# An antibody Fv against an Acidilobus PPC domain protein

The target was a PPC domain-containing protein from Acidilobus, and the sequence used may represent one domain of it. The site lay mostly across strands, with adjoining loops and two arginines from a helix.

Target sequence: MRAVEVSLSPSSLIIARLHPGEELLESVRQLSRKYSISGGLIVAIGGLKHLEVGVYKQGKYDVQSFDAGEGETIELTSAVGSLALDETGAPSPHIHVTAALPDHQPVSGHLLKGVVSPLAEVFIVSASGTLRRLMDQSIGLPALTL

Starting Fv: VH: EVQLVESGGGLVQPKGSLKLSCAASGFLFFYNTMNWVRQAPGKGLEWVARIYNIFDSYVTYYADSVKDRFTISRDDSQSMLYLQMNNLKTEDTAMYYCVRSSLGYWGQGTSVTVSS VL: DIQMTQSPASLSASVGETVTITCRASGNINDYLAWFQQKQGKSPQLLVYNADNLADGVPSRFSGSGSGTQYSLKINSLQPEDFGSYYCQHAAEYGSTFGGGTKLEIK

Modelled complex:
Amino acid sequence: MRAVEVSLSPSSLIIARLHPGEELLESVRQLSRKYSISGGLIVAIGGLKHLEVGVYKQGKYDVQSFDAGEGETIELTSAVGSLALDETGAPSPHIHVTAALPDHQPVSGHLLKGVVSPLAEVFIVSASGTLRRLMDQSIGLPALTL
Amino acid sequence: EVQLVESGGGLVQPKGSLKLSCAASGFLFFYNTMNWVRQAPGKGLEWVARIYNIFDSYVTYYADSVKDRFTISRDDSQSMLYLQMNNLKTEDTAMYYCVRSSLGYWGQGTSVTVSS
Amino acid sequence: DIQMTQSPASLSASVGETVTITCRASGNINDYLAWFQQKQGKSPQLLVYNADNLADGVPSRFSGSGSGTQYSLKINSLQPEDFGSYYCQHAAEYGSTFGGGTKLEIK
């Protein structure tokens, strides 16, 4: 286990309401740039018109897409993730979701795309200092560098 | 073992086209941002192009010297990186390296010569 | 766009000496800087990332330092295997820029 203790930033909570057609990951990247968030916790709930999620499966990344019909929404029941900067200083959100399709069937995975309708609420708890997400040689994927 | 193996270099005339390939193995290619970097004979290193992974929607960026002539692309199912080079100029003569970002792992390179 | 000015362009030193190579950026790069070693006929290898973090397997005689617009790579107790070319690199979201390189020759 690797761990670090960090302080919260002085303005530690960012709250955003996303409008129809806005995309969840890109909105988090924009919030990171606008408020100079270099590390933190992401939580979101809301409604989606379009959802793409993936899971790692047998050496490949298995992606599924879901769409809500007219008069329907996909209920984003939770989105939880971390925000860090990559090796270039760009925002690097890592978010996993659970959602309910219009028939209440649950879907979940690593968030690839979430198009909002009718709205979503995003909360970012900002850490003081910088968190980075860099390639970890021992596991072969980008990880929080602690 | 991490491996990046470039291929597709060769001799080509000015205004010609060439497509470079890079076969990746020993790591989870789909998680990684990938780059092409080149080195003209006896010269320093020049970054050429970058393609982000699926989590950043495969966004691409190019050096000004190659913009609108070169296209970077990837196939995650085959763990392949590509560089399509069009309207080649003598200034494009270089060793071309496939490079994994973050840890700076470099392939052995493939040579491109643009000459009449 | 950020320009990287690397100096000196060439350097000669004896085994056991300490050498320093510098990179100056045309604007603040916030420690998003790496150092690479390229031995003759080989691909470049990462030495230092984020200005002062040693890459895995790199000997502790190498160190990076600096902030803002000025950065350095220091090699303590130079060894015969250290000769070659060295490059700094600034990485940004939209692309990367390399310094002009430093050829290190062993006397």
């Amino acid at each position: 286990m690797r761990a670090v203790e960090v302080s919260l930033s002085p303005s530690s909570l960012i709250i955003a309401r996303l409008h129809p057609g806005e995309e969840l990951l890109e909105s988090v990247r924009q919030l990171s740039r606008k408020y100079s968030i270099s590390g933190g916790l992401i939580v979101a709930i809301g409604g989606l018109k379009h959802l793409e999620v993936g899971v790692y499966k047998q050496g490949k990344y298995d992606v599924q897409s879901f769409d809500a019909g007219e008069g329907e929404t996909i209920e984003l029941t939770s989105a939880v993730g971390s925000l860090a900067l990559d090796e270039t200083g760009a925002p690097s959100p890592h978010i996993h979701v659970t959602a309910a399709l219009p028939d209440h069937q649950p879907v979940s995975g690593h968030l690839l795309k979430g198009v909002v309708s009718p709205l979503a609420e995003v909360f970012i708890v900002s850490a003081s200092g910088t968190l980075r997400r860099l390639m970890d040689q021992s596991i072969g994927l980008p990880a929080l560098t602690l | 073992e991490v491996q990046l193996v470039e291929s597709g270099g060769g001799l080509v005339q000015p205004k010609g086209s060439l497509k470079l390939s890079c076969a990746a193995s020993g790591f989870l290619f789909f998680y990684n941002t990938m780059n092409w970097v080149r080195q003209a004979p006896g010269k320093g290193l020049e970054w050429v192009a970058r393609i982000y992974n699926i989590f950043d929607s495969y966004v691409t960026y190019y050096a000004d010297s190659v913009k609108d002539r070169f296209t970077i692309s990837r196939d995650d199912s085959q763990s392949m990186l590509y560089l399509q080079m069009n309207n080649l100029k003598t200034e494009d003569t270089a060793m071309y390296y496939c490079v994994r970002s973050s840890l700076g792992y470099w392939g052995q390179g493939t040579s491109v010569t643009v000459s009449s | 766009d950020i320009q990287m000015t690397q100096s000196p362009a060439s350097l000669s030193a004896s085994v056991g000496e300490t050498v320093t190579i510098t990179c100056r950026a045309s604007g603040n790069i916030n420690d998003y800087l790496a150092w690479f070693q390229q031995k003759q006929g080989k691909s470049p290898q990462l030495l230092v990332y984020n200005a002062d973090n040693l890459a895995d397997g790199v000997p502790s005689r190498f160190s990076g330092s600096g902030s803002g617009t000025q950065y350095s790579l220091k090699i303590n107790s130079l060894q015969p295997e250290d000769f070659g070319s060295y490059y700094c690199q600034h990485a940004a979201e939209y692309g990367s820029t390399f310094g002009g390189g430093t050829k290190l020759e062993i006397k």

The structures and binding effects described here were all computed, and none was measured. Numbering is sequential along each chain and follows no antibody scheme. Binder residues are marked heavy or light, and unmarked residues belong to the target. Each variant was built on the best design so far, called the template.

## The heavy-chain loops

The first variant was heavy Phe55→Tyr, in CDR-H2. The phenylalanine lay against Tyr61, His110 and Leu112, and its backbone hydrogen-bonded to Arg29. The swap was predicted to weaken binding. No reliable pose emerged, so it is only an inference that this patch had no room or partner for a hydroxyl.

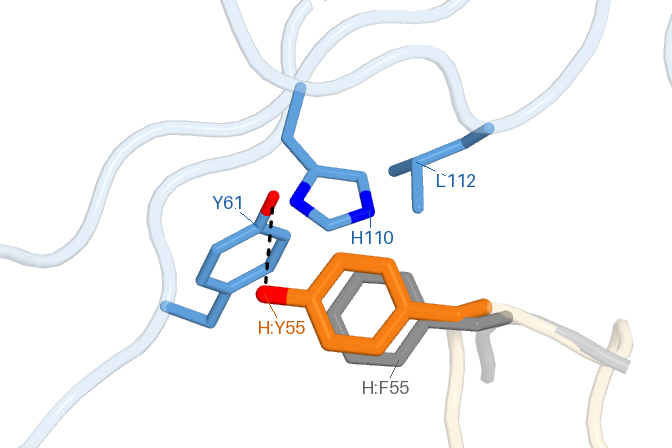
Heavy Phe55→Tyr, with the old side chain in gray, the new one in orange, and target Tyr61, His110 and Leu112 in blue. In every panel, a dashed line is a polar contact in that particular model; the description keeps to bonds found in a majority of the models.

Next door, heavy Asp56→Ser replaced a carboxylate that formed a salt bridge with Arg29. Predicted binding was about the same, and the template was retained. Serine only grazed Arg29, and heavy Arg100 lost its hydrogen bond to Gln137. The salt bridge apparently added little net benefit, as is common when water competes for the charges.

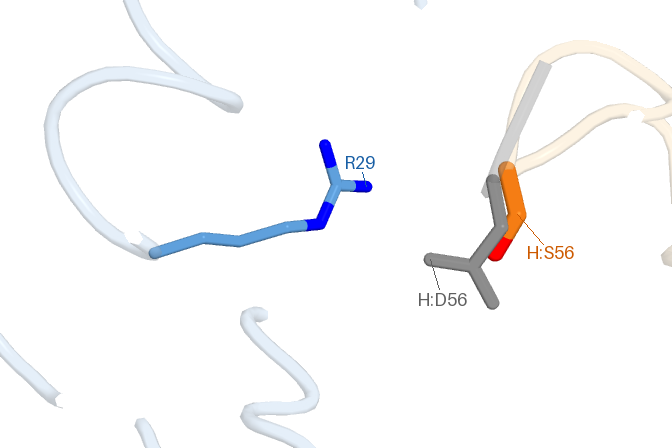
Heavy Asp56→Ser beside target Arg29.

Heavy Leu28→Phe/Arg100→Thr changed a CDR-H1 leucine resting on Tyr56 and Leu141, along with the CDR-H3 arginine bonded to Gln137. This variant was inferior by the score. The complex could not be modelled with confidence, and neither swap could be blamed alone.

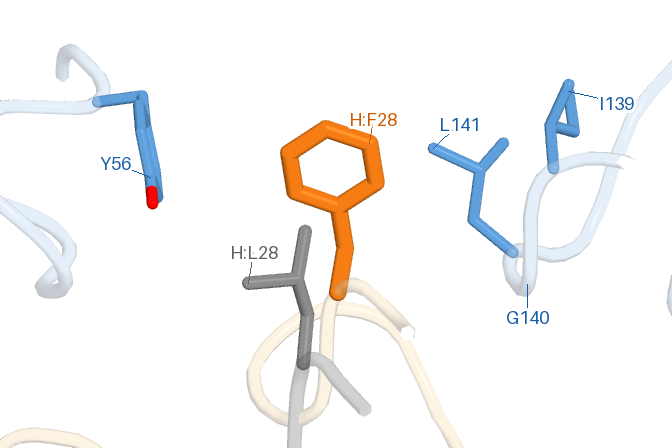
Heavy Leu28→Phe near target Tyr56, Ile139, Gly140 and Leu141.

## CDR-L3 and the Thr88 loop

Light Ala91→Ile/Ala92→Ser enlarged two alanines that scarcely reached Thr88, the first also brushing Glu87. The modelled interface improved, and this became the template. Light Ile91 now packed against Thr88, while light Ser92 stayed peripheral, and heavy Leu103 traded contact with Met135 for Glu87. The branched isoleucine plausibly filled space beside the loop, although the swaps were tested together.

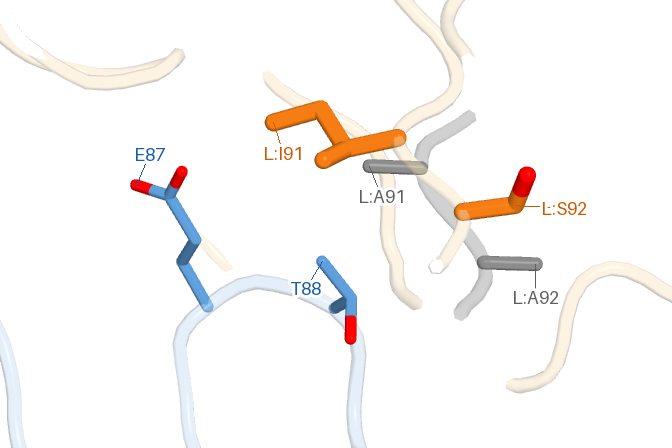
Light Ala91→Ile/Ala92→Ser beside target Glu87 and Thr88.

## Around the aromatic patch

In heavy Tyr31→His/Ile54→His, the tyrosine had covered Leu141 and Pro142, while the isoleucine just reached Val63 and Leu112. The pair was predicted to diminish binding sharply and gave no trustworthy pose. Two polar imidazoles may have been poor partners for these greasy surfaces.

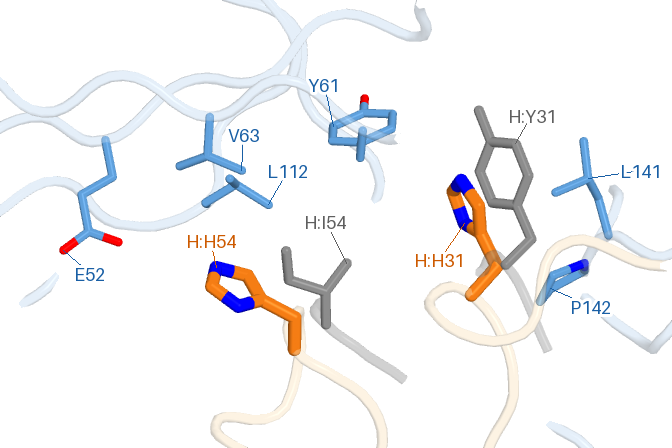
Heavy Tyr31→His/Ile54→His with target Tyr61, Val63, Leu112, Leu141 and Pro142.

Heavy Phe30→Met/light Tyr32→Leu replaced two rings. The phenylalanine met Tyr56 and Tyr61, and the tyrosine lay over Thr88 and Gly89 while hydrogen-bonding to Arg132. The variant was predicted to bind worse. Methionine touched Lys60 and Tyr61, and leucine kept the loop contacts but could not bond to Arg132. Either that loss or reduced aromatic packing could have been responsible.

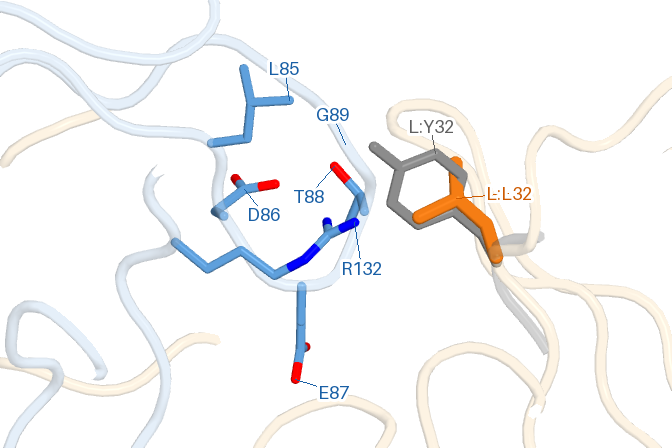
Light Tyr32→Leu beside target residues Leu85 to Gly89 and Arg132.

Heavy Tyr31→Phe/light Ser92→Ala removed hydroxyls from the ring on Leu141 and Pro142 and from the serine skirting Thr88. The score hardly moved, so neither swap was kept. Phenylalanine still contacted Leu141, and light Ile91 picked up Glu87. Both hydroxyls seemed dispensable, hinting that light Ile91 mattered more in the earlier gain.

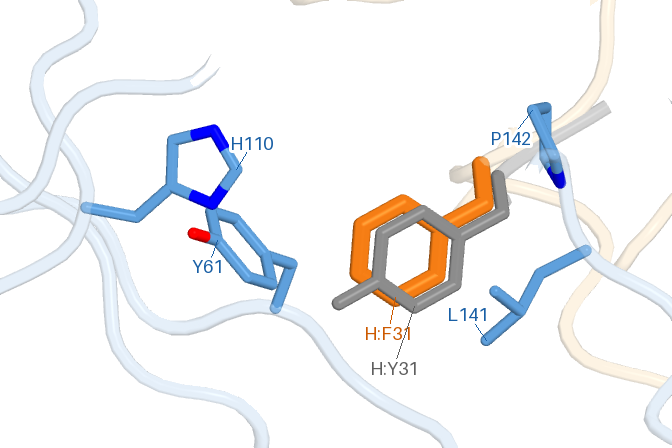
Heavy Tyr31→Phe with target Tyr61, His110, Leu141 and Pro142.

Heavy Leu28→His/Phe30→Leu altered two residues touching Tyr56, the second also touching Tyr61. Predicted binding held level, and the template stood. Histidine moved to Gly140 and leucine met Lys60 and Tyr61, while CDR-H3 lost contacts with Glu87 and Met135. The gains and losses may have cancelled.

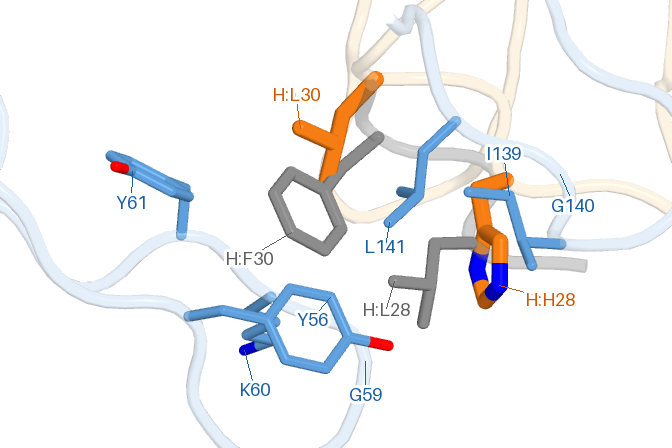
Heavy Leu28→His/Phe30→Leu near target Tyr56, Lys60, Tyr61 and Gly140.

Heavy Leu28→Phe/Tyr31→Asn exchanged the leucine on Tyr56 and the ring on Leu141 and Pro142. It was about equal by the score and was not adopted. Phenylalanine reached Gly59, Gly140 and Leu141, while asparagine retained Pro142. The new ring may have covered for the old one at Leu141.

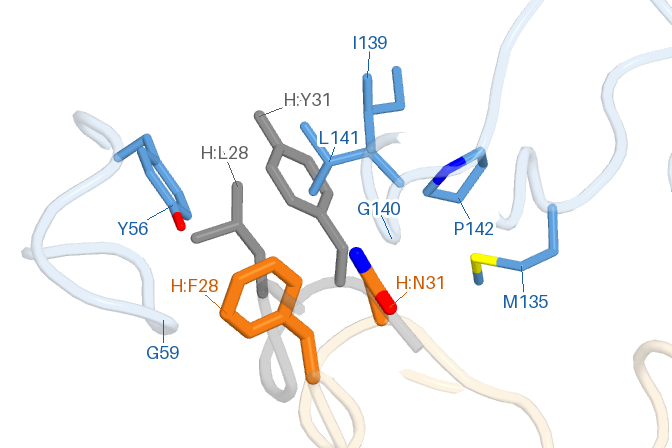
Heavy Leu28→Phe/Tyr31→Asn with target Tyr56, Gly59, Gly140, Leu141 and Pro142.

## Heavy-chain contacts at Glu87 and Leu112

Heavy Leu103→His changed a CDR-H3 residue lying against Glu87. The modelled interface was neither better nor worse, so leucine stayed. Histidine made only glancing contact, heavy Ser102 settled against Glu87, and heavy Ser101 lost its hydrogen bond there. The loop seemed able to redistribute its contacts at little cost.

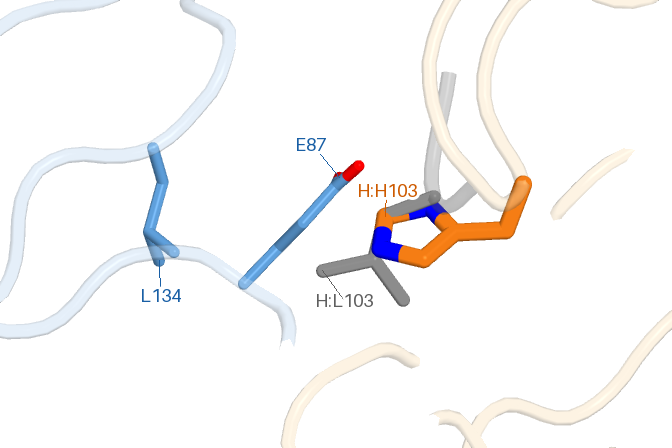
Heavy Leu103→His near target Glu87 and Leu134.

Heavy Leu28→Lys/Ile54→Leu replaced the leucine on Tyr56 and the isoleucine at the fringe of Val63 and Leu112. The pair was predicted to strengthen binding, and both swaps entered the template. Lysine made little contact, but heavy Leu54 nestled against Tyr61 and Leu112. Heavy Tyr52 also gained packing and a hydrogen bond at Thr88, while CDR-H3 gave up hydrogen bonds to Glu87. Leucine branches farther from the backbone than isoleucine and may have fitted better, though its effect was not isolated.

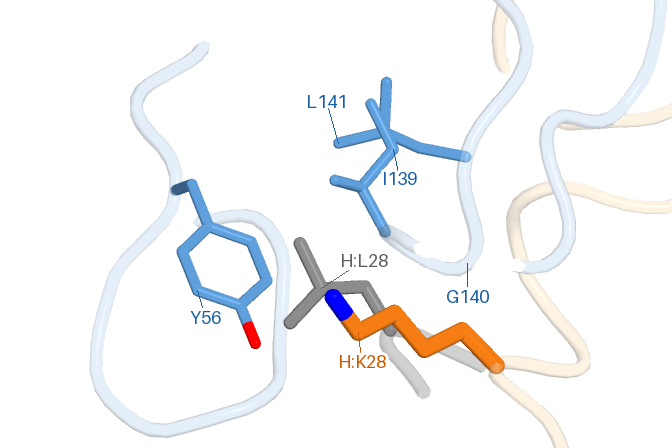
Heavy Leu28→Lys near target Tyr56, Ile139, Gly140 and Leu141.

## The light chain at Arg132 and Arg33

Light Asn50→Glu/Ser92→Leu changed two marginal contacts, the asparagine near Arg132 and Leu134 and the serine near Thr88. The modelled interface deteriorated. Glutamate did form a salt bridge with Arg132, but leucine remained peripheral. Heavy Tyr52 and heavy Ser101 lost packing on the Thr88 loop, and heavy Tyr105 lost a hydrogen bond to Gln137. Those losses may have outweighed the new ion pair.

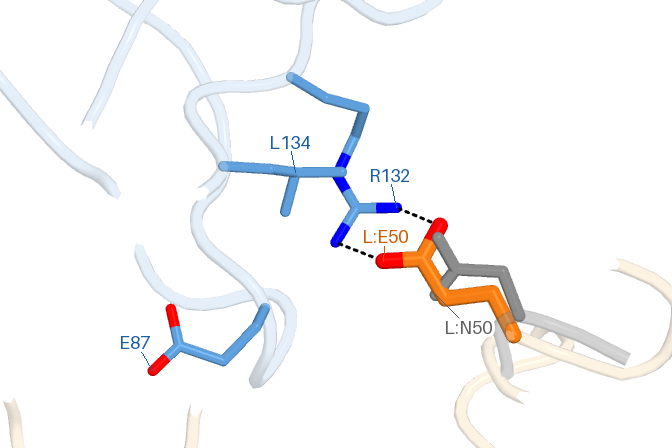
Light Asn50→Glu with target Glu87, Arg132 and Leu134.

Light Glu93→Asp shortened a residue that formed a salt bridge with Arg33, touched Ala90 and shared a backbone hydrogen bond with Thr88. This variant was predicted to bind far worse. Aspartate kept all those interactions, and only the packing of heavy Tyr52 on Thr88 disappeared. The shorter reach might have imposed strain, but the contacts did not explain so large a drop.

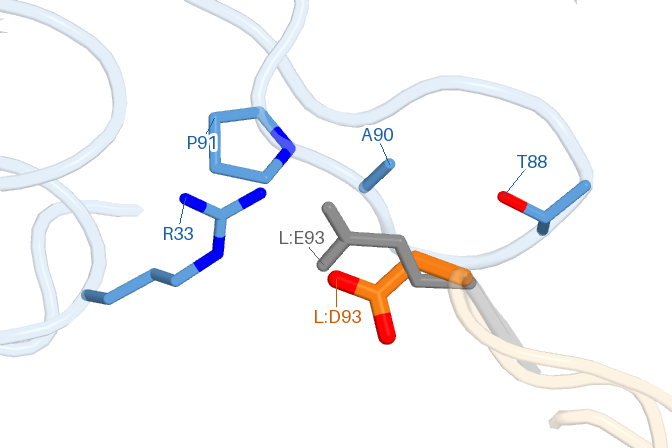
Light Glu93→Asp with target Arg33, Thr88, Ala90 and Pro91.

## Glu87 and its neighbours

In heavy Thr33→His/light Tyr32→His, the threonine had just grazed Glu87, and the tyrosine had covered Glu87, Thr88 and Gly89. Predicted binding was essentially unchanged, and the template was kept. Heavy His33 hydrogen-bonded to Glu87, whereas light His32 largely lost its hold on the loop. One change may have offset the other.

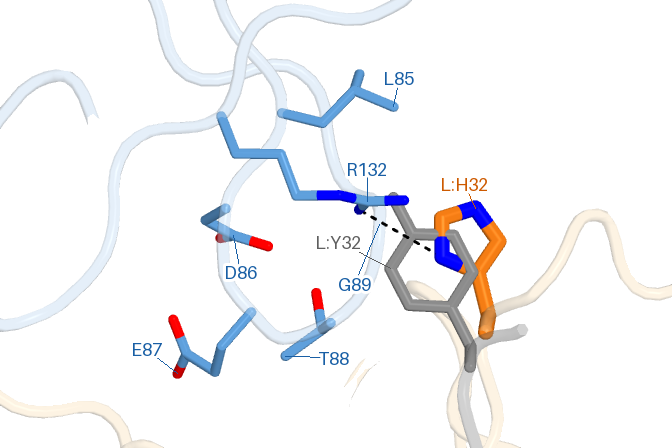
Light Tyr32→His beside target residues Leu85 to Gly89 and Arg132.

Heavy Leu54→Asn/Ser102→Tyr replaced the leucine on Tyr61 and Leu112 and a serine against Met135. The result was markedly inferior by the score. Tyrosine spread across Glu87, Leu134 and Met135, but asparagine hardly engaged Val63 or Leu112, and heavy Tyr52 no longer packed against Thr88. Lost hydrophobic contact in CDR-H2, crowding in CDR-H3, or both could account for it.

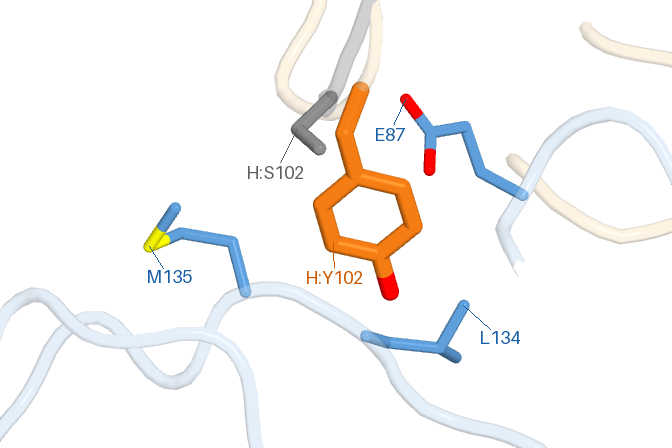
Heavy Ser102→Tyr with target Glu87, Leu134 and Met135.

## CDR-H2 between Arg29 and Asp86

Heavy Asp56→Leu replaced the aspartate that paired with Arg29 and, in this template, also sat near the negatively charged Asp86. The swap was predicted to boost binding and was carried forward. Leucine rested on Ser92 and heavy Tyr52 gained Ala90, although the backbone bond from heavy Phe55 to Arg29 was lost. Relief of charge repulsion may have helped. However, serine had removed the same charge without benefit on the earlier template, so nonpolar packing probably contributed too.

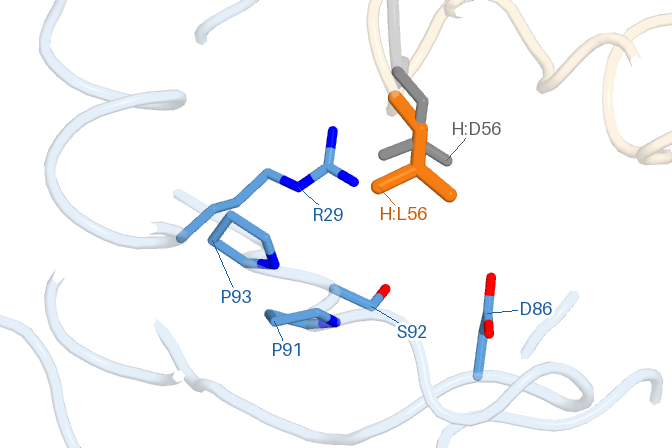
Heavy Asp56→Leu with target Arg29, Asp86, Pro91, Ser92 and Pro93.

## The whole interface

The best design combined heavy Leu28→Lys/Ile54→Leu/Asp56→Leu with light Ala91→Ile/Ala92→Ser. It was predicted to bind far better than the starting Fv, and its interface was modelled with confidence.

Final Fv: VH: EVQLVESGGGLVQPKGSLKLSCAASGFKFFYNTMNWVRQAPGKGLEWVARIYNLFLSYVTYYADSVKDRFTISRDDSQSMLYLQMNNLKTEDTAMYYCVRSSLGYWGQGTSVTVSS VL: DIQMTQSPASLSASVGETVTITCRASGNINDYLAWFQQKQGKSPQLLVYNADNLADGVPSRFSGSGSGTQYSLKINSLQPEDFGSYYCQHISEYGSTFGGGTKLEIK

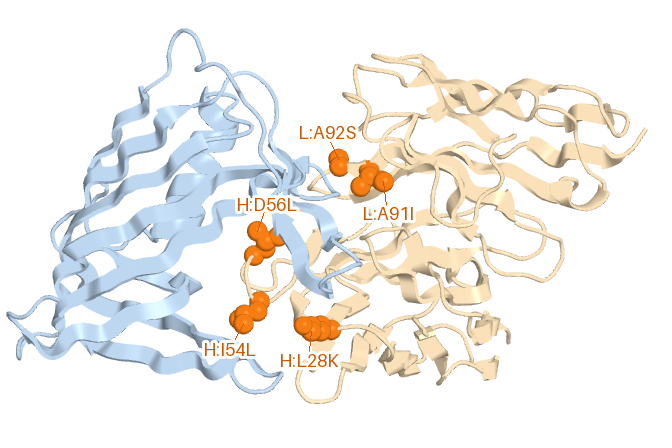
The final complex, with the target in pale blue, the binder in pale orange and side chains that differ from the start as orange spheres.

On the heavy chain, the predictions favored a nonpolar CDR-H2, with heavy Leu54 on Leu112, heavy Phe55 against Tyr61, His110 and Leu112, and heavy Leu56 on Ser92. The rings of heavy Phe30 and heavy Tyr31 covered Tyr56, Tyr61, Leu141 and Pro142, though some paired swaps replaced them without predicted loss. Heavy position 28 accepted varied chemistry.

On the light chain, they favored a close fit around the Thr88 loop, with a branched hydrophobe at light 91, tyrosine at light 32, and the full length of glutamate at light 93, facing Arg33. Heavy Tyr52 packed against the same loop, a contact that several inferior variants lost.

The clearest things to avoid were tyrosine at heavy 55 and aspartate at light 93. Polar residues at heavy 54 were also suspect, although they were tested only in pairs. An added salt bridge did not guarantee better predicted binding, whereas every gain came with new packing by an aliphatic side chain.